Interviewer: The target is a DUF2313 domain-containing protein from Paenibacillus: MSWSEFREIPNEYNEEVQQIDGQLLKLVAARKNITGAVQYQPPQDTIDQWVKLLDMKEEDIRYVLRSVQPMPQRHYFPREPLQLTGVVPIMKKTIKDSCEYIITHSMQYEGESLVYVEIQYKGNEAERIQLVPHLALEVLSGQRHMTMRHGSRGGGGETQLSFRVVPALPFSLENVQFSLIPSIPELEYKVEEVTLDKQVDFD

The starting minibinder is: SQPVIRLDPDLSDESAEAQVKRITKGMVDFFKEEDPENYEYYTQDFVFNLLDSYIEKGVDFDEDFFDELMEIIRQ

The predicted pose of the binder on its target:
């Protein structure tokens, strides 16, 4: 019985807001035509002027400008959804430094895989811990795989990571070895964090 | 003895719903053997990723199918 069950927040999206959003999107498109793939950063003086002129906080201005920058894309050419070719159950577990790491499964596609990893802090007061995964996946299968972080989510002493692996994993794991290796830190938080930046090998 | 589930193109007549059910049943058995205490969690997480692949390809599933799928997971 949560308060949300007794109240619905109405979606008051209307024609006036739609017209404004349409104009914003047109300007974003025009900006992309000018900048192409180049990321442009305004000088601080320009941001200060916008703070005064628009009565907006600097952090909000920077957030908006970051959201309209071209996303860094590295040779991701397909726009169409990839064809699923199968799944590989894995469930390889290891424990290191009060964390349990589990590679659960792989979704197999034409040319690539999505590999999922669960991490759980097993120490005291886990619900107060935020795991900070500075980790990348390494795959050894008799050929070289390129890997990149696909997604992450977490809270309460738990984190789920997903990794894109190219080319796809073989369906047989007999000769496949996984490791989580340190990567460049992306973010630090000050309170009750456990940074995960040590190499973790799986048998 | 561990299941490897491939989508065989020679079985092109199998509906998306039949494929999802077959794959889910295999994964339930695997997760139950590997972690009988938490298998529902791992199976549900997997099924979400599986359905996402089909939905991205334009497959539409109704609520009756989701109910059937949850019954499979809980067995």
């Amino acid at each position: 019985m949560s308060w949300s069950e007794f109240r619905e927040i109405p979606n008051e999206y209307n024609e006036e807001v739609q017209q404004i959003d349409g104009q914003l999107l047109k300007l974003v498109a025009a900006r992309k035509n000018i900048t192409g793939a180049v990321q442009y950063q305004p000088p601080q003086d320009t941001i200060d002027q916008w703070v005064k002129l628009l009565d907006m906080k600097e952090e909000d201005i920077r957030y908006v400008l970051r959201s309209v920058q071209p996303m860094p894309q590295r040779h991701y050419f397909p726009r169409e959804p990839l064809q699923l070719t199968g799944v590989v159950p894995i469930m390889k577990k290891t424990i290191k430094d009060s964390c349990e790491y589990i590679i659960t499964h792989s979704m197999q596609y034409e040319g690539e895989s999505l590999v999922y990893v669960e991490i759980q802090y097993k120490g005291n007061e886990a619900e107060r811990i935020q795991l900070v995964p500075h980790l990348a996946l390494e795959v050894l299968s008799g050929q070289r795989h390129m890997t990149m972080r696909h997604g992450s989510r977490g809270g309460g002493g738990e984190t789920q990571l997903s990794f894109r692996v190219v080319p796809a994993l073989p369906f047989s794991l007999e000769n496949v070895q996984f490791s989580l290796i340190p990567s460049i830190p992306e973010l630090e938080y000050k309170v009750e964090e456990v940074t995960l930046d040590k190499q973790v090998d799986f048998d | 003895s561990q299941p490897v589930i491939r989508l065989d193109p020679d079985l092109s007549d199998e509906s998306a719903e039949a494929q999802v059910k077959r794959i889910t049943k295999g994964m339930v058995d695997f997760f139950k053997e590997e972690d009988p205490e938490n298998y529902e969690y791992y199976t549900q997480d997997f099924v979400f990723n599986l359905l996402d692949s089909y939905i991205e390809k334009g497959v539409d599933f109704d609520e009756d199918f989701f109910d059937e799928l949850m019954e499979i997971i809980r067995q």

Designer: Every structure here, and every rise, fall or standstill in binding, is a computational estimate rather than a measurement.

Interviewer: In the first trial, which way would I5T with L50W move binding?

Designer: Sharply downward, by prediction. On the binder's strand, T5 keeps its backbone hydrogen bond with target V87. On helix 2, W50 reaches beyond target M107 to L84, but neighbouring N49 and S53 lose their hydrogen bonds to target H105 and Y109. The bulky ring may disturb them.

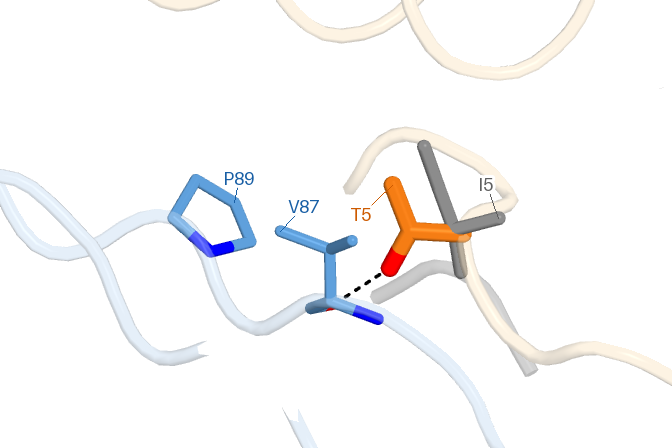
I5T near target V87 and P89, with the old side chain gray, the new one orange and target residues blue. Here and below, any dashes link polar atoms that lie close in one sampled model; some don't hold up in repeat predictions, and the text doesn't count them.

Interviewer: Should I worry about E34L with Y42L?

Designer: Yes, binding is predicted to worsen. L34, on helix 1, still touches target M91. So does L42, on helix 2, but it loses target T104, perhaps lacking the ring's reach.

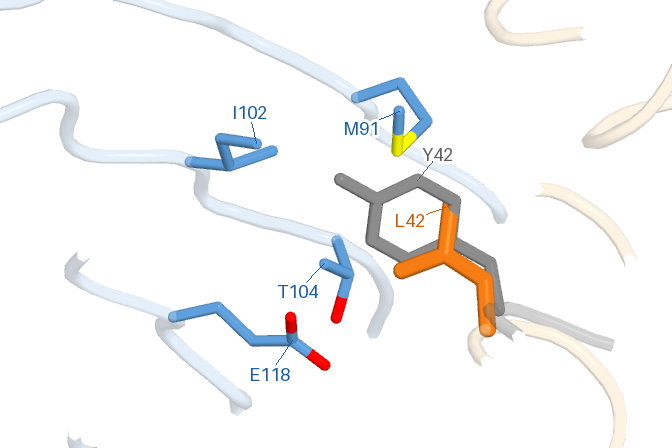
Y42L beside target M91, I102, T104 and E118.

Interviewer: Does the binder attach better after N49D and S53V?

Designer: No, less well in the model. D49 trades a hydrogen bond with target H105 for a salt bridge with R153. V53 touches target L84 but has no hydroxyl to bond with Y109. The new contacts apparently don't repay the losses.

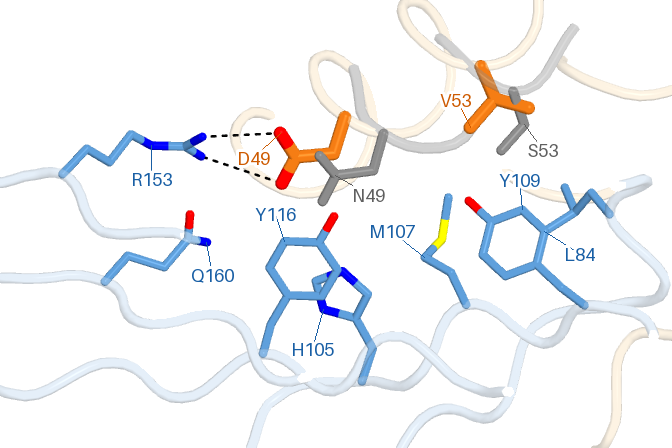
N49D and S53V amid target L84, H105, Y109 and R153.

Interviewer: Where would L7V with N49Q take binding?

Designer: Upward, by prediction, making this the incumbent. The smaller V7 keeps its packing on target L84 and T85 and its backbone bond to T85. Q49 leaves target M107 but retains H105 and Y116. Binder M27, Y42 and Y54 gain contacts, suggesting a snugger fit, though neither mutation can be credited alone.

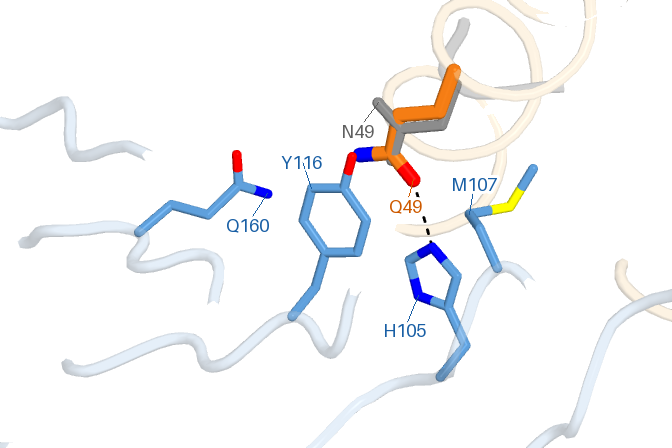
N49Q near target H105, M107 and Y116.

Interviewer: Might Q2D with F30L wreck binding?

Designer: Yes, a large drop is predicted. Near the binder's N-terminus, D2 loses target L173. On helix 1, F30 spans target P89, I90 and M91, whereas leucine reaches only P89, probably leaving that hydrophobic patch poorly covered.

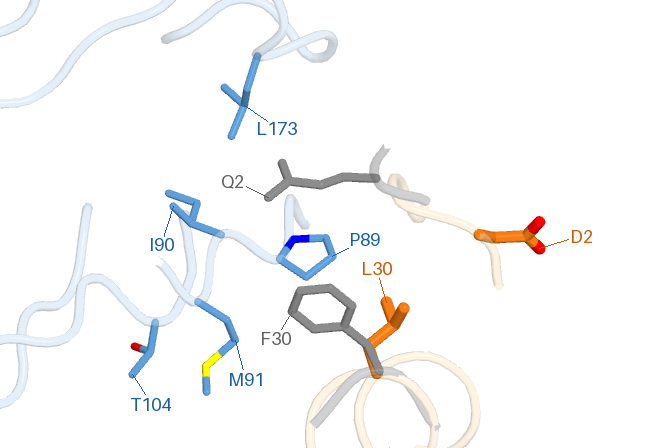
F30L and Q2D with target P89, I90, M91 and L173.

Interviewer: Is attachment better after F31H and Y42E?

Designer: No, it is predicted to be far poorer, and the binder finds no reliable placement. Both original rings rest on target M91. Polar replacements probably suit methionine badly, and E42 could repel target E118.

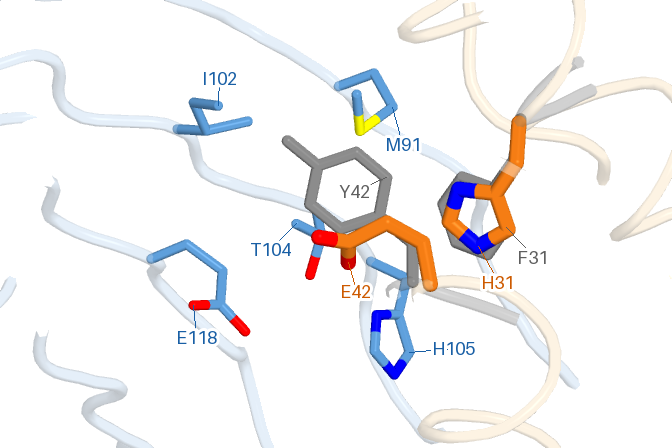
Y42E and F31H, overlaid on the earlier pose, near target M91, T104 and E118.

Interviewer: In what direction would D45R with K57N move binding?

Designer: Predicted binding stays about level, so the incumbent stands. On helix 2, D45 bonds with target R153 and Q160 but sits near the like-charged E118. Arginine gives up those bonds and pairs with E118 instead. N57 trades packing on target P81 for hydrogen bonds to Q83 and the L82 backbone. The exchanges may balance.

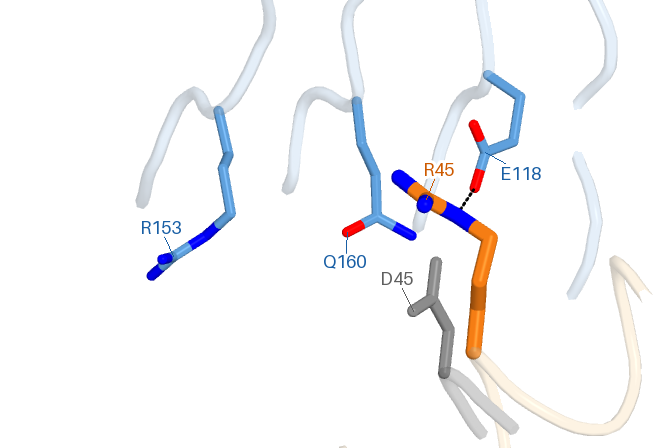
D45R among target E118, R153 and Q160.

Interviewer: Are R6A and E34D cause for concern?

Designer: Yes, modelled binding weakens. D34 keeps target M91 and adds a salt bridge with K93. But the strand's R6 lies against target F171, and alanine merely grazes T85 and G86. That lost packing may outweigh the new charge pair.

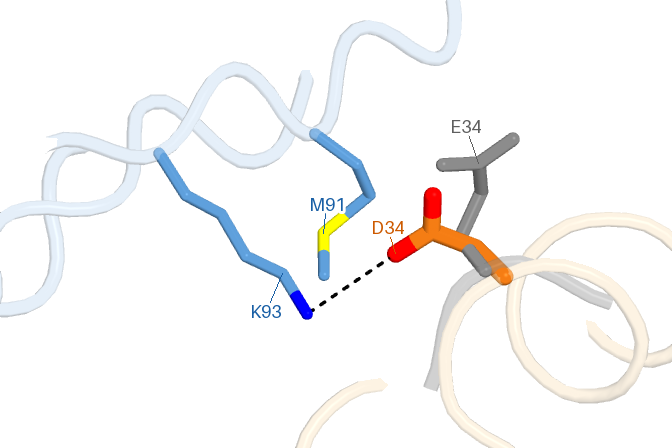
E34D beside target M91 and K93.

Interviewer: Does the binder hold better with F46Q and E56K?

Designer: No, far less well by prediction, with no trustworthy pose. F46, on helix 2, nestles against target V87, H105 and M107, a largely nonpolar spot that probably suits glutamine poorly. The charge reversal at 56, which had touched target P81, could also contribute.

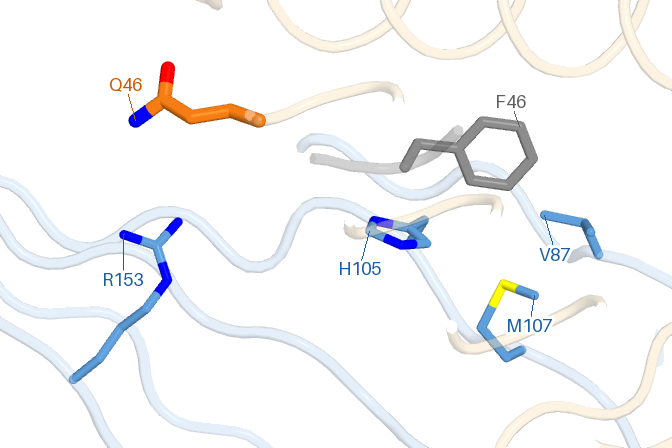
F46Q, overlaid on the earlier pose, near target V87, H105 and M107.

Interviewer: Which way does binding go with F30W and D45N?

Designer: Downward, in the model. Although larger, W30 keeps only target P89, so shape seems to matter more than bulk. Neutral N45 hydrogen-bonds to target E118 but gives up R153 and Q160.

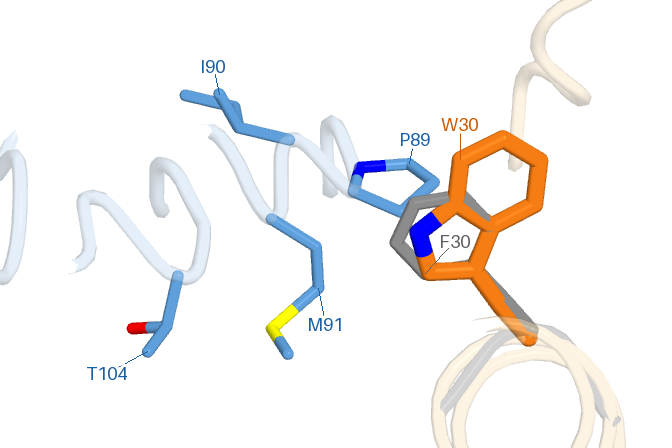
F30W near target P89, I90 and M91.

Interviewer: Could Q2S with F31L do harm?

Designer: Yes, weaker binding is predicted. S2 swaps packing on target L173 for a hydrogen bond to the P89 backbone. L31 still touches target M91, but binder Y41 loses E118 and M27 loses V87. Despite gains elsewhere, the helices may sit less well.

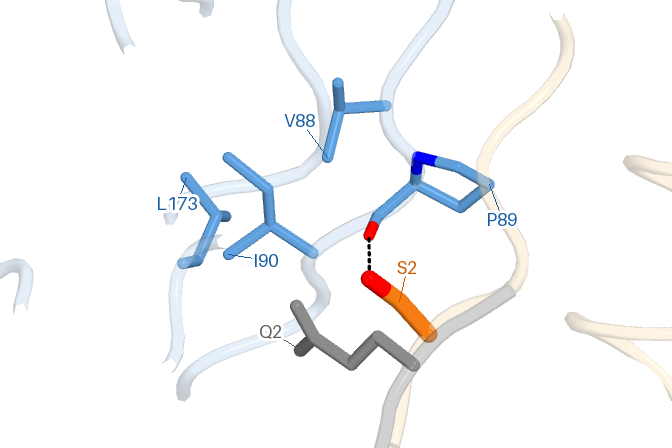
Q2S near target P89 and L173.

Interviewer: Does attachment improve after D45L and L50G?

Designer: No, it falls steeply in the prediction. L45 touches target E118 but cannot bond with R153 or Q160. G50 hardly reaches target M107, and glycine may also loosen helix 2.

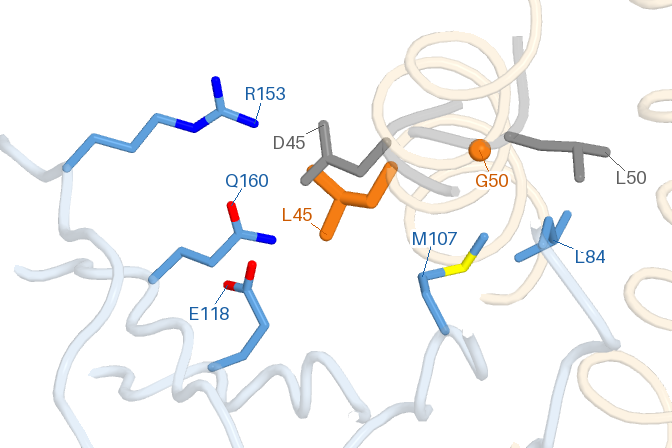
D45L and L50G with target M107, E118, R153 and Q160.

Interviewer: Where would P3L with E34D send binding?

Designer: A long way down, by prediction, and the binder shifts. L3 still touches target P89, and D34 again pairs with K93, but binder D45 loses Q160. Proline's rigidity may help position the strand, though E34D could share the blame.

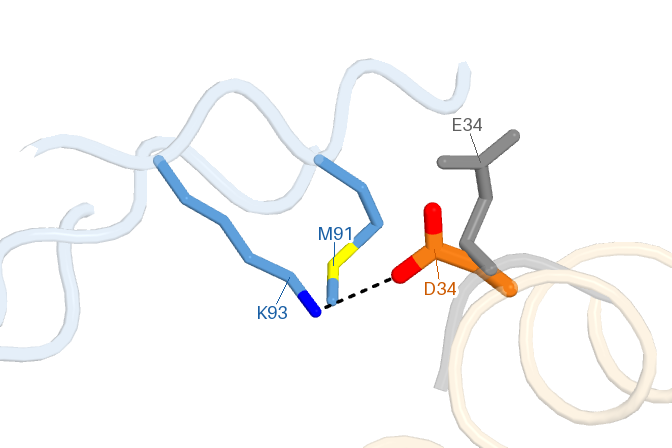
E34D with target M91 and K93.

Interviewer: I'm worried I5M with Y42F might wreck binding. Should I be?

Designer: No, the pair is predicted to enhance it and becomes the incumbent. M5 preserves the backbone bond with target V87, and F42 keeps M91, T104 and E118. Binder P9 and D35 gain packing on target Q83 and K93. Shedding the hydroxyl may suit the partly nonpolar site, but the contacts don't reveal which mutation helps.

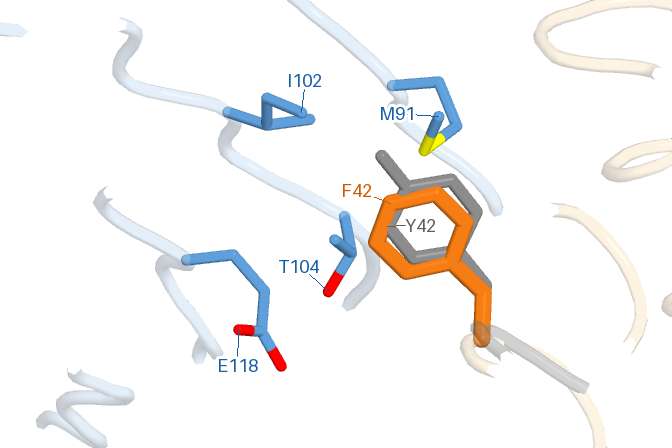
Y42F beside target M91, I102, T104 and E118.

Interviewer: Is attachment better after E34Q and L51I?

Designer: No, the model has it about as before, so neither is kept. Q34 still rests on target M91, suggesting the charge is dispensable. Position 51, on helix 2, makes no consistent target contact with either residue.

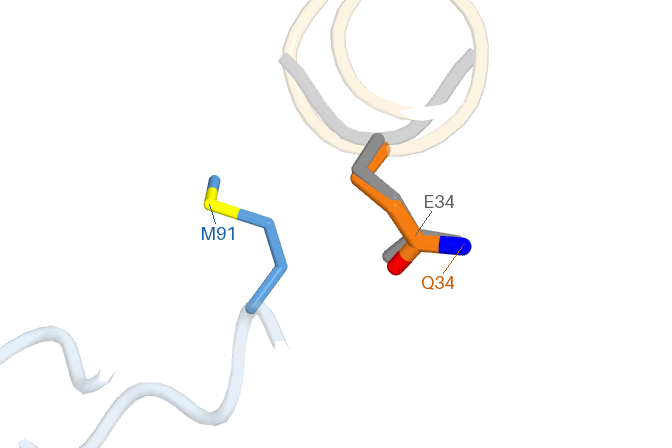
E34Q next to target M91.

Interviewer: How would F30Y with E34H move binding?

Designer: Predicted binding stays roughly put, as does the incumbent. Y30 preserves the ring's coverage of target P89, I90 and M91 and hydrogen-bonds to the I90 backbone. H34 keeps target M91 and bonds to K93 through backbone. Binder L50 loses target M107, perhaps offsetting those gains.

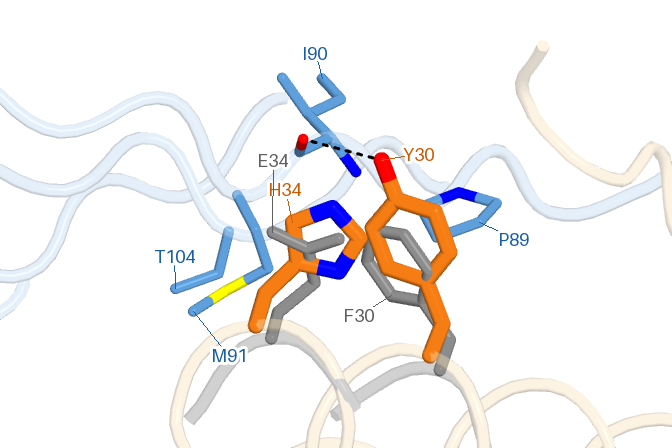
F30Y and E34H near target P89, I90 and M91.

Interviewer: Should M5S with K57V worry me?

Designer: Yes, predicted binding drops greatly, and no dependable pose emerges. Position 5 pairs with target V87 through backbone, which serine could also do, so that contact doesn't explain it. Serine may support the binder's fold poorly, while valine is a poor helix former and may not reach target P81 as K57 does.

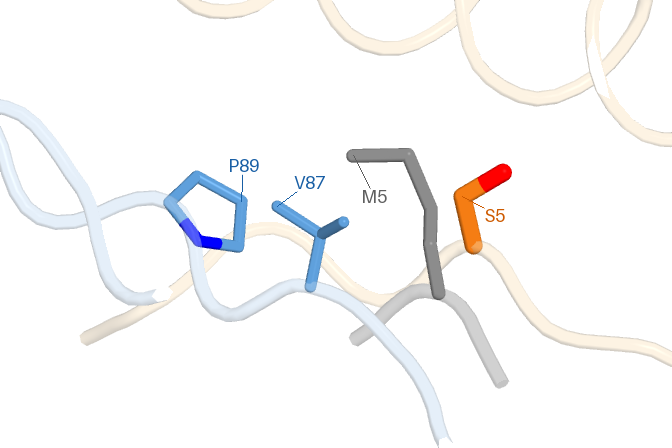
M5S, overlaid on the earlier pose, near target V87 and P89.

Interviewer: Does the binder attach better with V7S and F46A?

Designer: No, much less well in the model, and in a different pose. S7 loses target L84 and T85, including the backbone bond. A46 keeps target M107 but loses V87 and H105. Shrinking both probably removes anchors from strand and helix together.

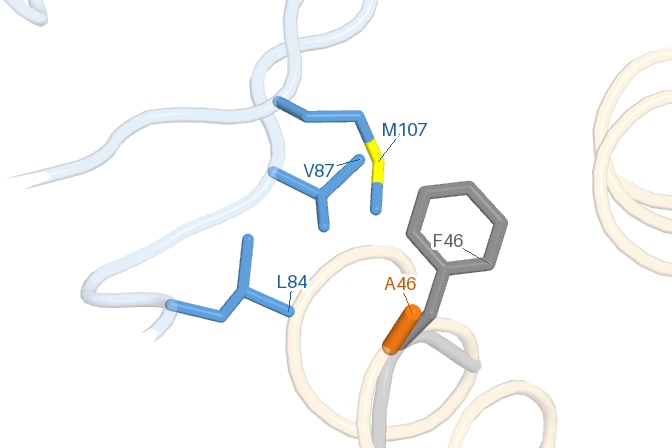
F46A, with the old binder overlaid on the new pose, near target L84, V87 and M107.

Interviewer: Which design comes out best overall?

Designer: The one carrying I5M, L7V, Y42F and N49Q, predicted to bind better than the start: SQPVMRVDPDLSDESAEAQVKRITKGMVDFFKEEDPENYEYFTQDFVFQLLDSYIEKGVDFDEDFFDELMEIIRQ

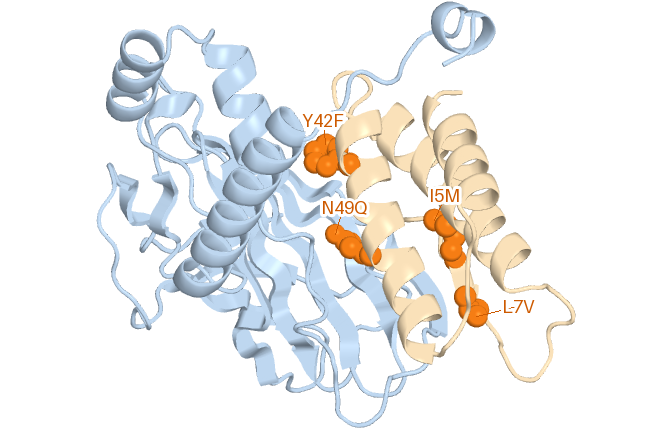
The final complex, with the target pale blue, the binder pale orange and side chains that differ from the start as orange spheres.

Interviewer: What does this target want from a binder?

Designer: The predictions favor a strand pairing with target V87 and T85 through binder positions 5 and 7, with hydrophobic side chains there, methionine and valine in the best design. Alongside it, they favor rings: phenylalanine or tyrosine at 30 over target P89 to M91, and phenylalanine at 31 and 42 against M91 and at 46 against V87, H105 and M107. Binder R6 rests on target F171, and a medium-sized L50 on M107.

Around that core, they favor polar partners: binder D35 for target K93, Y41 for E118, Q49 for H105, S53 for Y109, and a charged residue at 45 for R153 or E118. Position 34 tolerates glutamine or histidine.

They disfavor shrinking the hydrophobic anchors or making them polar, tryptophan at 30 or 50, and trading established contacts for a salt bridge. Since every trial changes two residues, each preference for a single position remains an inference.